A proline flanked by serine and aspartate, in a loop near the N terminus, marks this binding site on a histidinol-phosphatase from Bacilli. The binder is a 120-residue nanobody, numbered sequentially along its chain, as is the target. All structures are modelled, and every effect on binding is a computed judgement of the modelled interface, not a measurement.

Target sequence, possibly a single domain: MGYYDQHMHTHFSPDSAESFENYLEETDGILVTTEHLDFHDAYNGGVDTVLDYAAYSEKIDTLNAVHDGRIRRGIEVGYTPESHTQIESYLEGKAFDVILLSVHQNGLYDYLQPIIDEMDPKAVMKEYFELCTEAVRQVDGANVFAHFDYGIRRLPVTADDLREFEPELKELLKEILAKEMALELNTRSMYEYKNADLYRYMIGLYLEMGGTRFSLGSDAHSIKKYRYHFNDAIALLREFGVTGLTQFKDRIAYTEPI

Starting nanobody: EVQLAESGGGLVEPGGSLRLSCAASGRTISNYYMGWGRQAPGKQRELVATINVGGYSSYVDSVKGRFTISRDNAKNTVYLQMNSLKPEDTAVYYCNAKEADDGDFISGSWGQGTQVTVSS

Co-folded model of the target and the binder:
């Protein structure tokens, strides 16, 4: 039962066509999906992206009856200040094994939209990291801070540029530590968006501040990206002397050796 | 490439109902995130309803409770049931299709549109 992918999507998310059944063919181990929750989703013109929890849970219960209970429930919560109350109301009374916290948008645009290319990169970075810190402060009960670099994926940011924002990153990491969250290594960000050097910097900073909890996720939306570049991400963690990944069941952390 | 053809628009009195259809061709929509947008005179096009691959629908606040999006993958068709229509719903309505694979923000395809006019 080793470590498993803690960030992936099925057709219960609007941007994936993938099924549980296809992922189940890829592994006999633990399978968790982390479906989108993005109120007033700017990428989709302001319509709400809401996980149908009843249908999601029923599907998992049905599959678990024949797969020895190895499927876990997850959600990827997209934070905006305007949706904070809606997020709290949504999560109330719902069982999840892992809750990811993300910042995808600022309420006007999603950070992956082409309009970002027309903006001042340093202004975007400042806004994004401030929103990330706010998200961690405001949302209780999240387990993993997802893809810290989402808001800069379109920007030509180097590790030197990121160092300029070290005070902002330290403030974010301070809040992550205070909430006992894991920091995600997102292999899509690292190897598709070519941000592995940014993650090297962030890992170093997180460890320097006393961080110990790392999560590993591919952000897969199909089986093509299931465990995408996991060997490379683990090798990077081992360069820092990290010997385990933090995984979650019933929102309780445990460590798997790597 | 997916092609989209809308139908079912027309003139309707306030409080009335219309059902729009979007027939897709060239590709099957089973792997597509589908939607309806509208463009009122002098305004930018806005999405009003979406339906993902799994059949889960979302709406903007202005149409919640009045509009229902649905899909029939066997007929390669998406529908918009519009109830309790208001004059501000007057617009050209366009079907939208985005490929829902690998989480990429792929440019959507839009149809030619169908006019909906709500007036007494």
């Amino acid at each position: 039962m080793g470590y498993y992918d803690q960030h992936m999507h099925t057709h219960f998310s609007p941007d994936s066509a993938e099924s549980f059944e296809n992922y189940l063919e890829e592994t006999d181990g633990i399978l968790v999906t982390t479906e989108h929750l993005d109120f007033h989703d700017a990428y989709n013109g302001g319509v709400d992206t809401v996980l149908d929890y009843a249908a999601y849970s029923e599907k998992i219960d049905t599959l678990n009856a024949v797969h020895d209970g190895r499927i876990r429930r997850g959600i990827e919560v997209g934070y905006t200040p305007e949706s904070h109350t809606q997020i709290e109301s949504y999560l109330e009374g719902k069982a999840f094994d892992v809750i990811l916290l993300s910042v995808h948008q600022n309420g006007l645009y999603d950070y992956l939209q082409p309009i970002i290319d027309e903006m001042d990169p340093k202004a975007v970075m400042k806004e994004y990291f401030e929103l990330c810190t706010e998200a961690v402060r405001q949302v209780d009960g999240a387990n993993v801070f997802a893809h810290f670099d989402y808001g800069i994926r379109r920007l030509p940011v180097t590790a030197d540029d990121l160092r300029e924002f070290e005070p902002e990153l330290k403030e974010l990491l301070k809040e992550i530590l205070a909430k006992e969250m894991a920091l995600e290594l997102n292999t899509r960000s690292m190897y598709e968006y070519k941000n592995a050097d940014l993650y090297r910097y962030m890992i170093g900073l997180y460890l320097e501040m006393g961080g110990t909890r790392f999560s590993l996720g591919s952000d897969a939306h199909s089986i093509k990206k299931y465990r995408y570049h996991f060997n490379d991400a683990i090798a990077l963690l081992r360069e820092f002397g990290v010997t385990g990944l933090t995984q979650f069941k019933d929102r309780i952390a445990y460590t798997e050796p790597i | 490439e997916v092609q989209l053809a809308e139908s079912g628009g027309g003139l309707v009195e306030p409080g009335g109902s219309l059902r729009l259809s979007c027939a897709a061709s060239g590709r099957t929509i089973s792997n597509y995130y589908m939607g309806w947008g509208r463009q009122a005179p002098g305004k930018q096009r806005e999405l009003v309803a979406t339906i993902n691959v799994g059949g889960y629908s979302s709406y903007v606040d202005s149409v919640k409770g009045r509009f229902t999006i649905s899909r029939d993958n066997a007929k390669n068709t998406v529908y918009l049931q519009m109830n309790s229509l208001k004059p501000e719903d007057t617009a050209v309505y366009y079907c939208n299709a985005k490929e829902a694979d690998d989480g990429d923000f792929i440019s959507g395809s839009w149809g030619q549109g169908t006019q909906v006019t709500v007036s007494s």

Each variant is built on and compared with the baseline, the best design up to that point.

G103D alters a CDR3 glycine whose backbone hydrogen-bonds to that of target Asp15. The swap is predicted to impair binding, and the variant has no reliable bound model. Glycine may suit this position because it needs little room and tolerates unusual backbone angles.

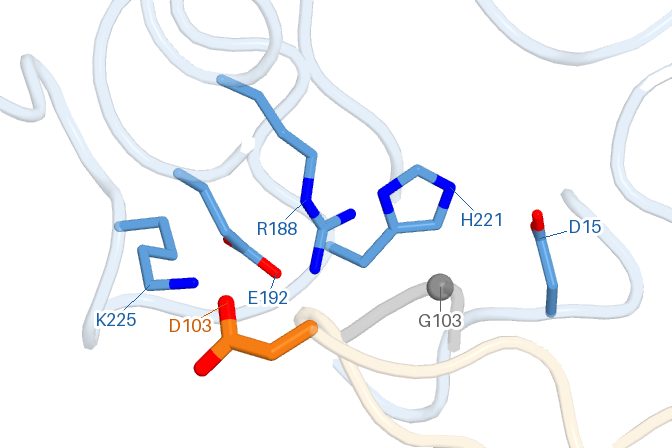
G103D overlaid on the baseline pose near target Asp15, Arg188 and Glu192, with the old side chain gray, the new one orange and target residues blue. The close-ups each come from a single predicted structure, whose polar contacts are dashed; only those that persist from model to model count as bonds in the text.

Y33E replaces a CDR1 tyrosine that rests against target Pro14 and Asn44 and hydrogen-bonds to the latter. The calculation disfavors it. No dependable pose emerges, plausibly because a carboxylate is a poor substitute for an aromatic face against proline.

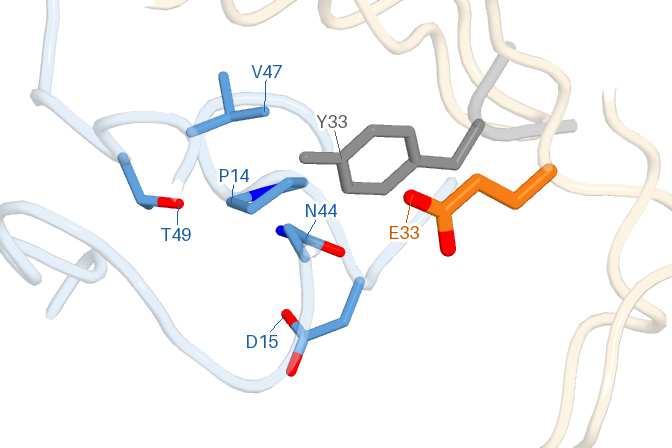
Y33E with target Pro14, Asp15 and Asn44.

Y33P changes the same tyrosine, the partner of target Pro14 and Asn44. Binding is predicted to suffer, and the nanobody's placement becomes uncertain. Proline lacks the aromatic ring's reach and may also distort the backbone.

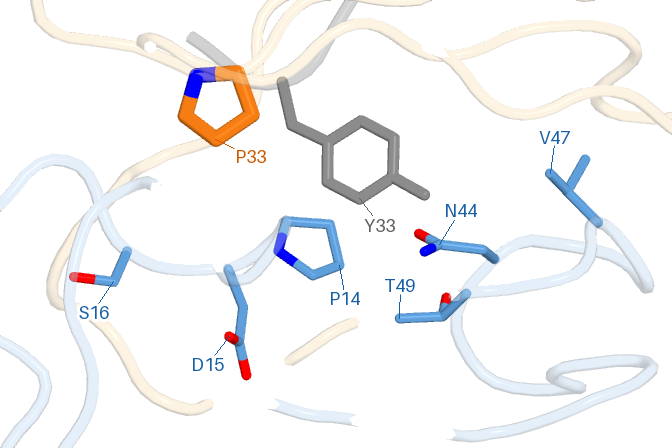
Y33P with target Pro14, Ser16 and Asn44.

Y56D+I106E alters a CDR2 tyrosine lying against target Phe12, Asp52 and Ala55, along with a CDR3 isoleucine that has no stable contact. The pair is disfavored and yields no trustworthy complex. Replacing the ring with an acid near Asp52 is a likely cost, but the two swaps cannot be separated.

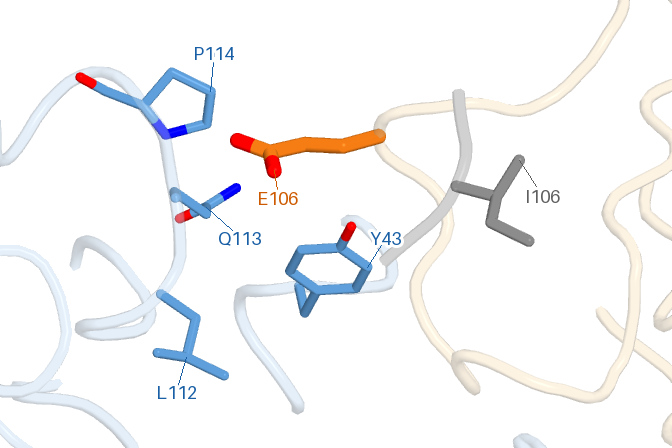
I106E overlaid on the baseline pose, with target Tyr43, Leu112, Gln113 and Pro114.

Y56R changes that tyrosine alone, at its contact with target Phe12, Asp52 and Ala55. This swap is predicted to impair binding, with no well-defined pose. Although arginine could in principle pair with Asp52, the patch seems to prefer an aromatic surface to either charge.

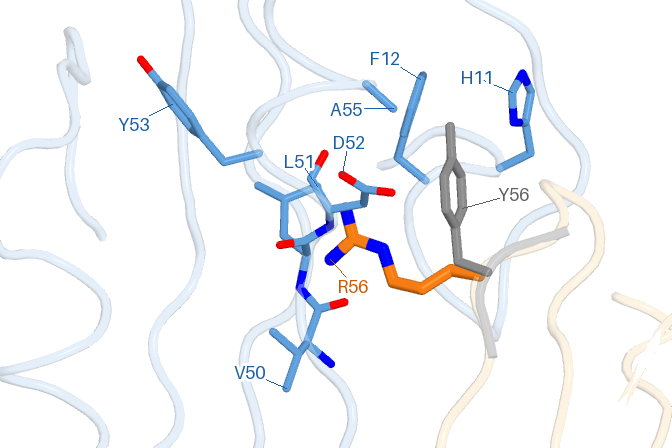
Y56R overlaid on the baseline pose, with target Phe12, Asp52 and Ala55.

Y59G removes a CDR2 tyrosine side chain that only grazes target Val47 and Asp48. The calculation goes against the variant and cannot place it reliably. Such marginal contacts do not explain the result; the tyrosine may instead support the nanobody's own structure.

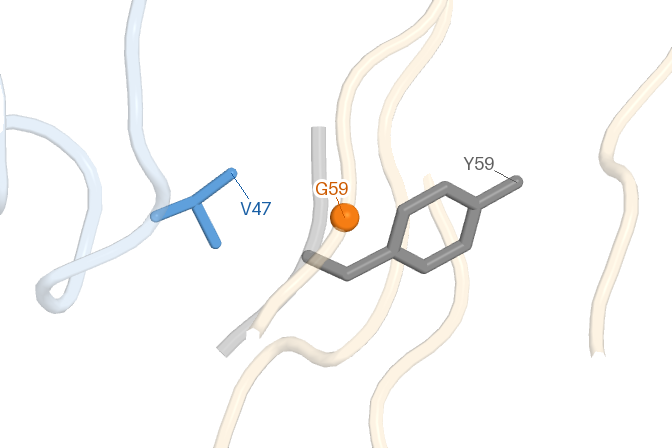
Y59G with target Val47.

Y33K+G103P combines swaps at the tyrosine facing target Pro14 and Asn44 and the glycine bonded to Asp15. The combination is predicted to weaken binding, and its docking is uncertain. Either swap could be responsible, since lysine gives up the ring and proline restricts the loop and lacks an amide hydrogen.

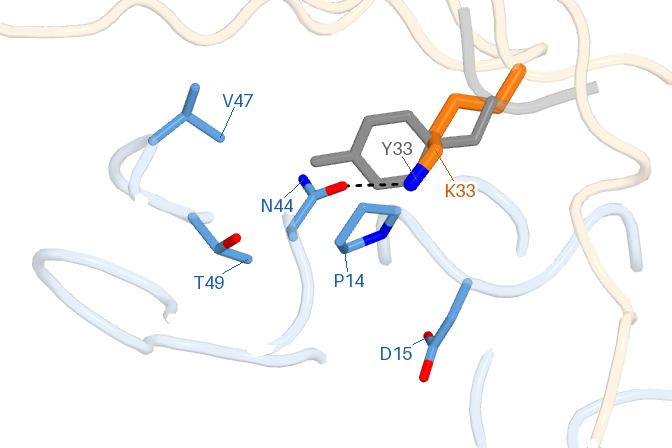
Y33K with target Pro14, Asp15 and Asn44.

G103L puts a branched hydrocarbon on the glycine that pairs with the backbone of target Asp15. It is disfavored by the calculation, and no convincing pose is found. Because leucine is uncharged, crowding or backbone strain is a likelier common explanation at this position than charge.

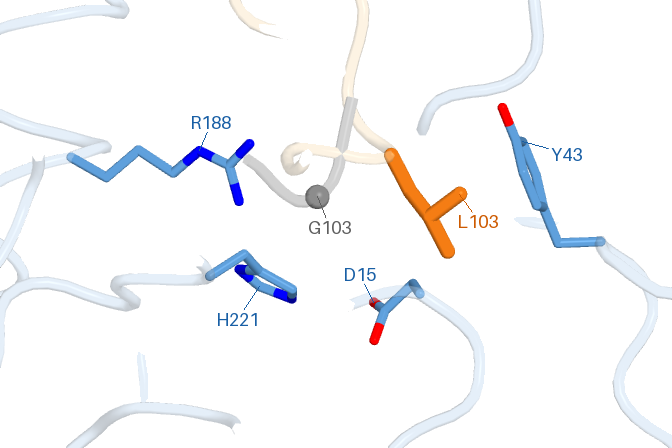
G103L with target Asp15, Tyr43, Arg188 and His221.

D102H replaces a CDR3 aspartate that hydrogen-bonds to target Ser222 and, through its backbone, to Arg188. Predicted binding declines, and the complex is poorly determined. A small acid probably complements this region, which includes Lys224 and Lys225, better than a larger, mostly neutral ring.

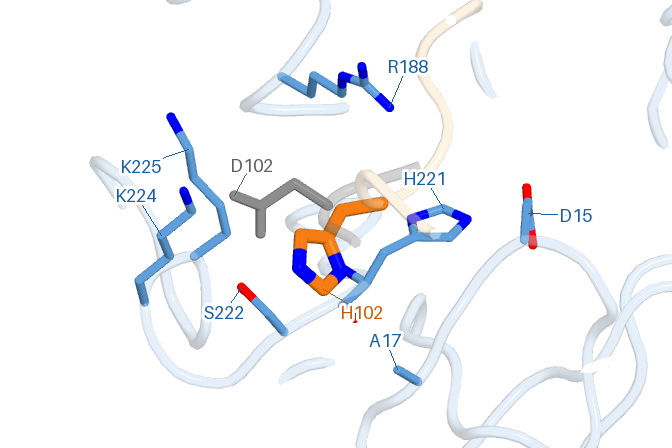
D102H with target Arg188, His221, Ser222, Lys224 and Lys225.

Y33F+A100I alters the tyrosine against target Pro14 and Asn44 and a CDR3 alanine touching Ser16. The pair is predicted to improve binding and becomes the baseline. Phe33 retains the Pro14 contact without the hydrogen bond to Asn44, while Ile100 reaches Asp15. Binder Asp102 gains hydrogen bonds to the backbones of target His221 and Ser222, although it also nears the like-charged Glu192. The tyrosine hydroxyl thus appears dispensable in this setting, and isoleucine may fill space along the loop, but neither swap can be credited alone.

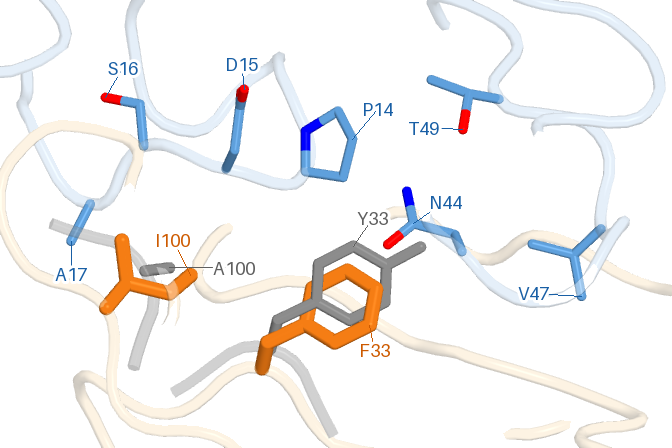
Y33F+A100I with target Pro14, Asp15, Ser16 and Asn44.

G103R tests the glycine bonded to target Asp15 in this new background. The calculation strongly disfavors it, and gives no credible bound arrangement. With acidic, nonpolar and basic replacements all disfavored, the position probably has little tolerance for a side chain.

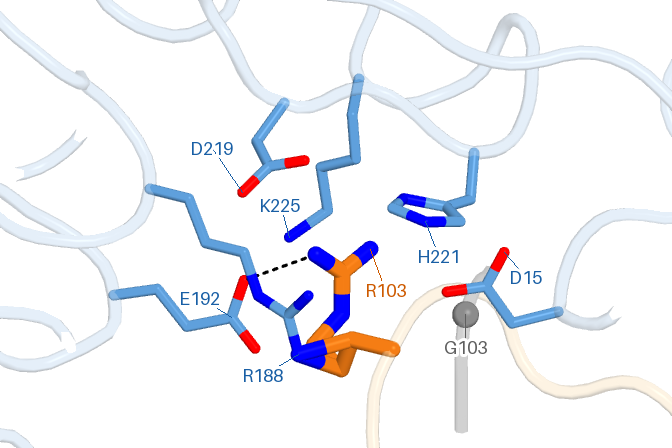
G103R with target Asp15, Arg188, Glu192 and Asp219.

N31G+F105I changes a CDR1 asparagine that brushes target Ala17 and a CDR3 phenylalanine set against Asp15 and Tyr43. Predicted binding is essentially unchanged, and the baseline stays. Neither new residue holds a persistent contact, and the backbone bond between binder Gly103 and target Asp15 disappears. The contacts do not explain why these losses are tolerated, but they suggest that glycine's value goes beyond that bond.

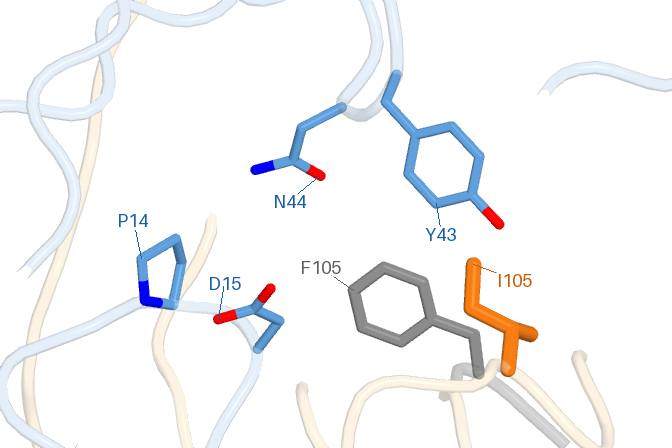
F105I with target Pro14, Asp15, Tyr43 and Asn44.

S58N replaces a CDR2 serine that touches target Val47 and hydrogen-bonds to the backbone of Asp48. The swap is predicted to improve binding greatly and is carried forward. Asn58 lies against Asp48 without the serine's hydrogen bond, and in CDR3, Asp102 settles against target His221 and Ser222. The longer amide may fit this loop better and help seat the whole nanobody, although the local contacts hardly account for so large a gain.

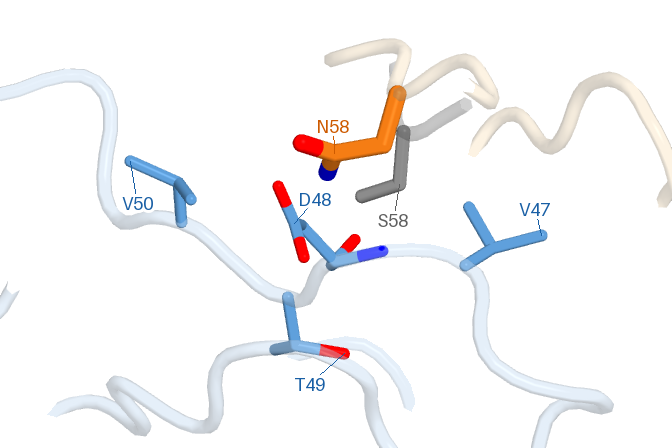
S58N with target Val47, Asp48, Thr49 and Val50.

N52T changes a CDR2 asparagine that hydrogen-bonds to the backbone of target His11. The calculation favors this variant, which becomes the baseline. Thr52 preserves the bond, framework Leu47 now meets target Val47, and binder Lys98 bonds to the backbone of target Tyr43. A shorter hydrogen-bonding side chain may let the two surfaces approach more closely.

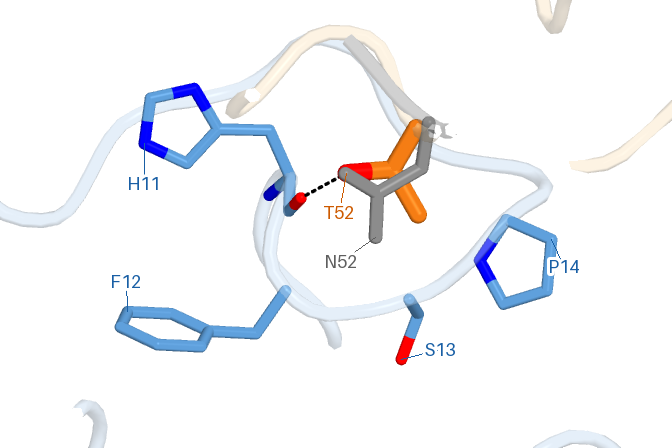
N52T with target His11, Phe12, Ser13 and Pro14.

I106V shortens a CDR3 isoleucine that has no lasting contact with the target. The calculation is indifferent, so the swap is not retained. Val106 likewise stays clear of the target, as might be expected of a conservative change outside the interface. Binder Asp61 approaches the like-charged target Asp48, and Asp102 loses its close fit against His221, with no evident net effect.

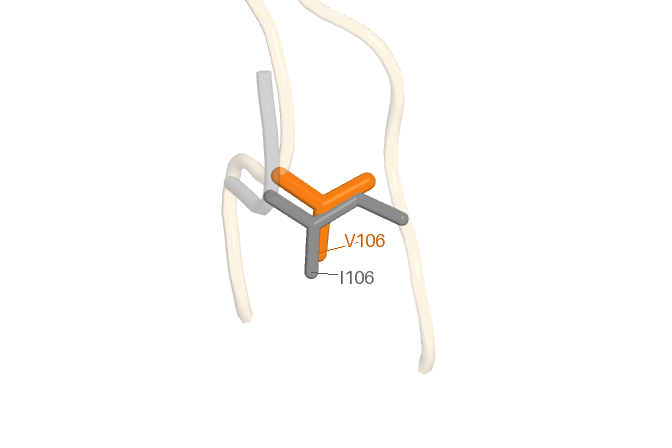
I106V, with no target residue close enough to be drawn.

F105T replaces the CDR3 phenylalanine, which in this baseline contacts target Pro14, Asp15 and Tyr43. It is predicted to impair binding and is set aside. Thr105 only skims Tyr43, and hydrogen bonds are lost from binder Gly54 to target His11 and from Lys98 to Tyr43. Binder Thr52 meets Pro14, while Asp61 nears Asp48. Since isoleucine was tolerated, nonpolar bulk may matter more here than aromaticity, though that variant had a second swap and a different baseline.

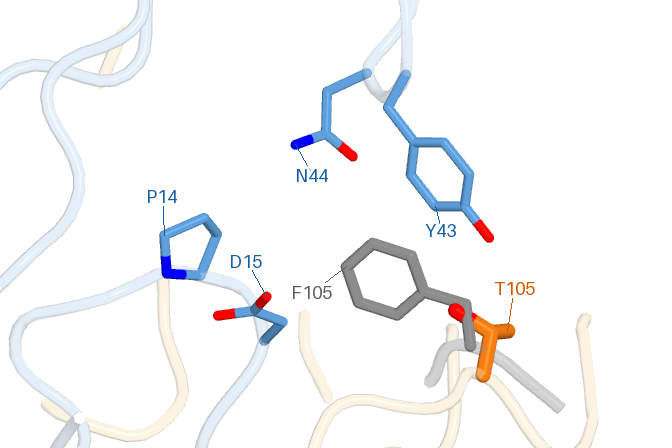
F105T with target Pro14, Asp15, Tyr43 and Asn44.

V53F enlarges a CDR2 valine nestled against target His11 and Ala17. A large loss of binding is predicted, and the baseline is kept. Phe53 leaves His11 and lies along Asp15, Ser16 and Ala17. Binder Gly54 loses its backbone bond to His11, Ile100 parts from Ser16, and Leu47 parts from target Val47. New contacts of Thr52 with Pro14 and Tyr56 with Asp52 do not compensate, and Asp61 again nears Asp48. The ring is probably too large for the valine's niche and shifts the surrounding interface.

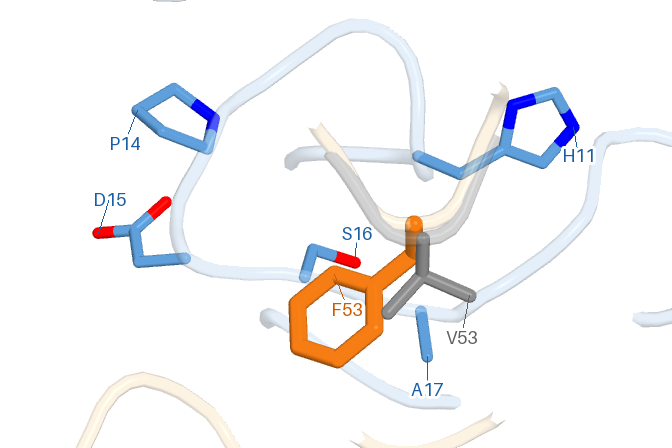
V53F with target His11, Asp15, Ser16 and Ala17.

The best design overall is Y33F+N52T+S58N+A100I. The calculation favors it over the starting nanobody by a wide margin and models its interface with confidence.

Final nanobody: EVQLAESGGGLVEPGGSLRLSCAASGRTISNYFMGWGRQAPGKQRELVATITVGGYSNYVDSVKGRFTISRDNAKNTVYLQMNSLKPEDTAVYYCNAKEIDDGDFISGSWGQGTQVTVSS

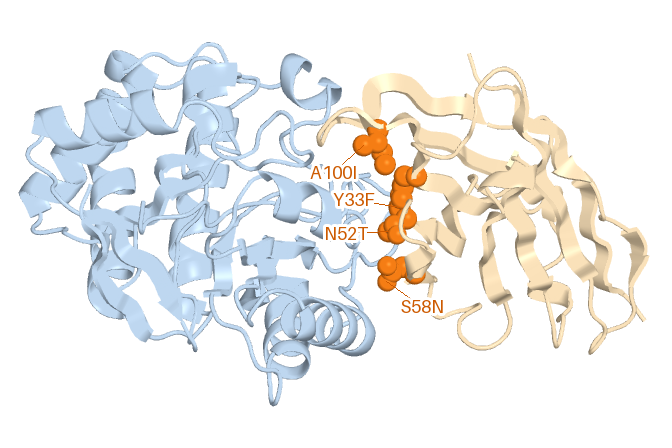
The final complex, with the target pale blue, the binder pale orange and the side chains that differ from the start as orange spheres.

The predictions favor a binder that covers the target's His11–Ala17 loop with nonpolar side chains and hydrogen-bonds to its backbone. An aromatic ring at binder position 33 sits against Pro14, Ile100 lies along Asp15 and Ser16, and Phe105 supplies nonpolar bulk at Pro14, Asp15 and Tyr43. In CDR2, compact Thr52 and the Gly54 backbone bond to His11, Val53 fits between His11 and Ala17, and Tyr56 covers Phe12 and Ala55.

On one flank, the predictions favor the neutral amide of binder Asn58, which in the final model touches target Asp48 and bonds to the backbone of Val50. On the other, they favor an acid at position 102, where aspartate forms salt bridges with target Arg188 and Lys225 and hydrogen bonds with His221 and Ser222. Binder Asp101, which was not varied, pairs with Lys224, and position 103 is best left as glycine. The calculation argues against charge at positions 33 and 56, proline at 33, a large ring at 53, removal of the Tyr59 side chain, histidine at 102 and a small polar residue at 105.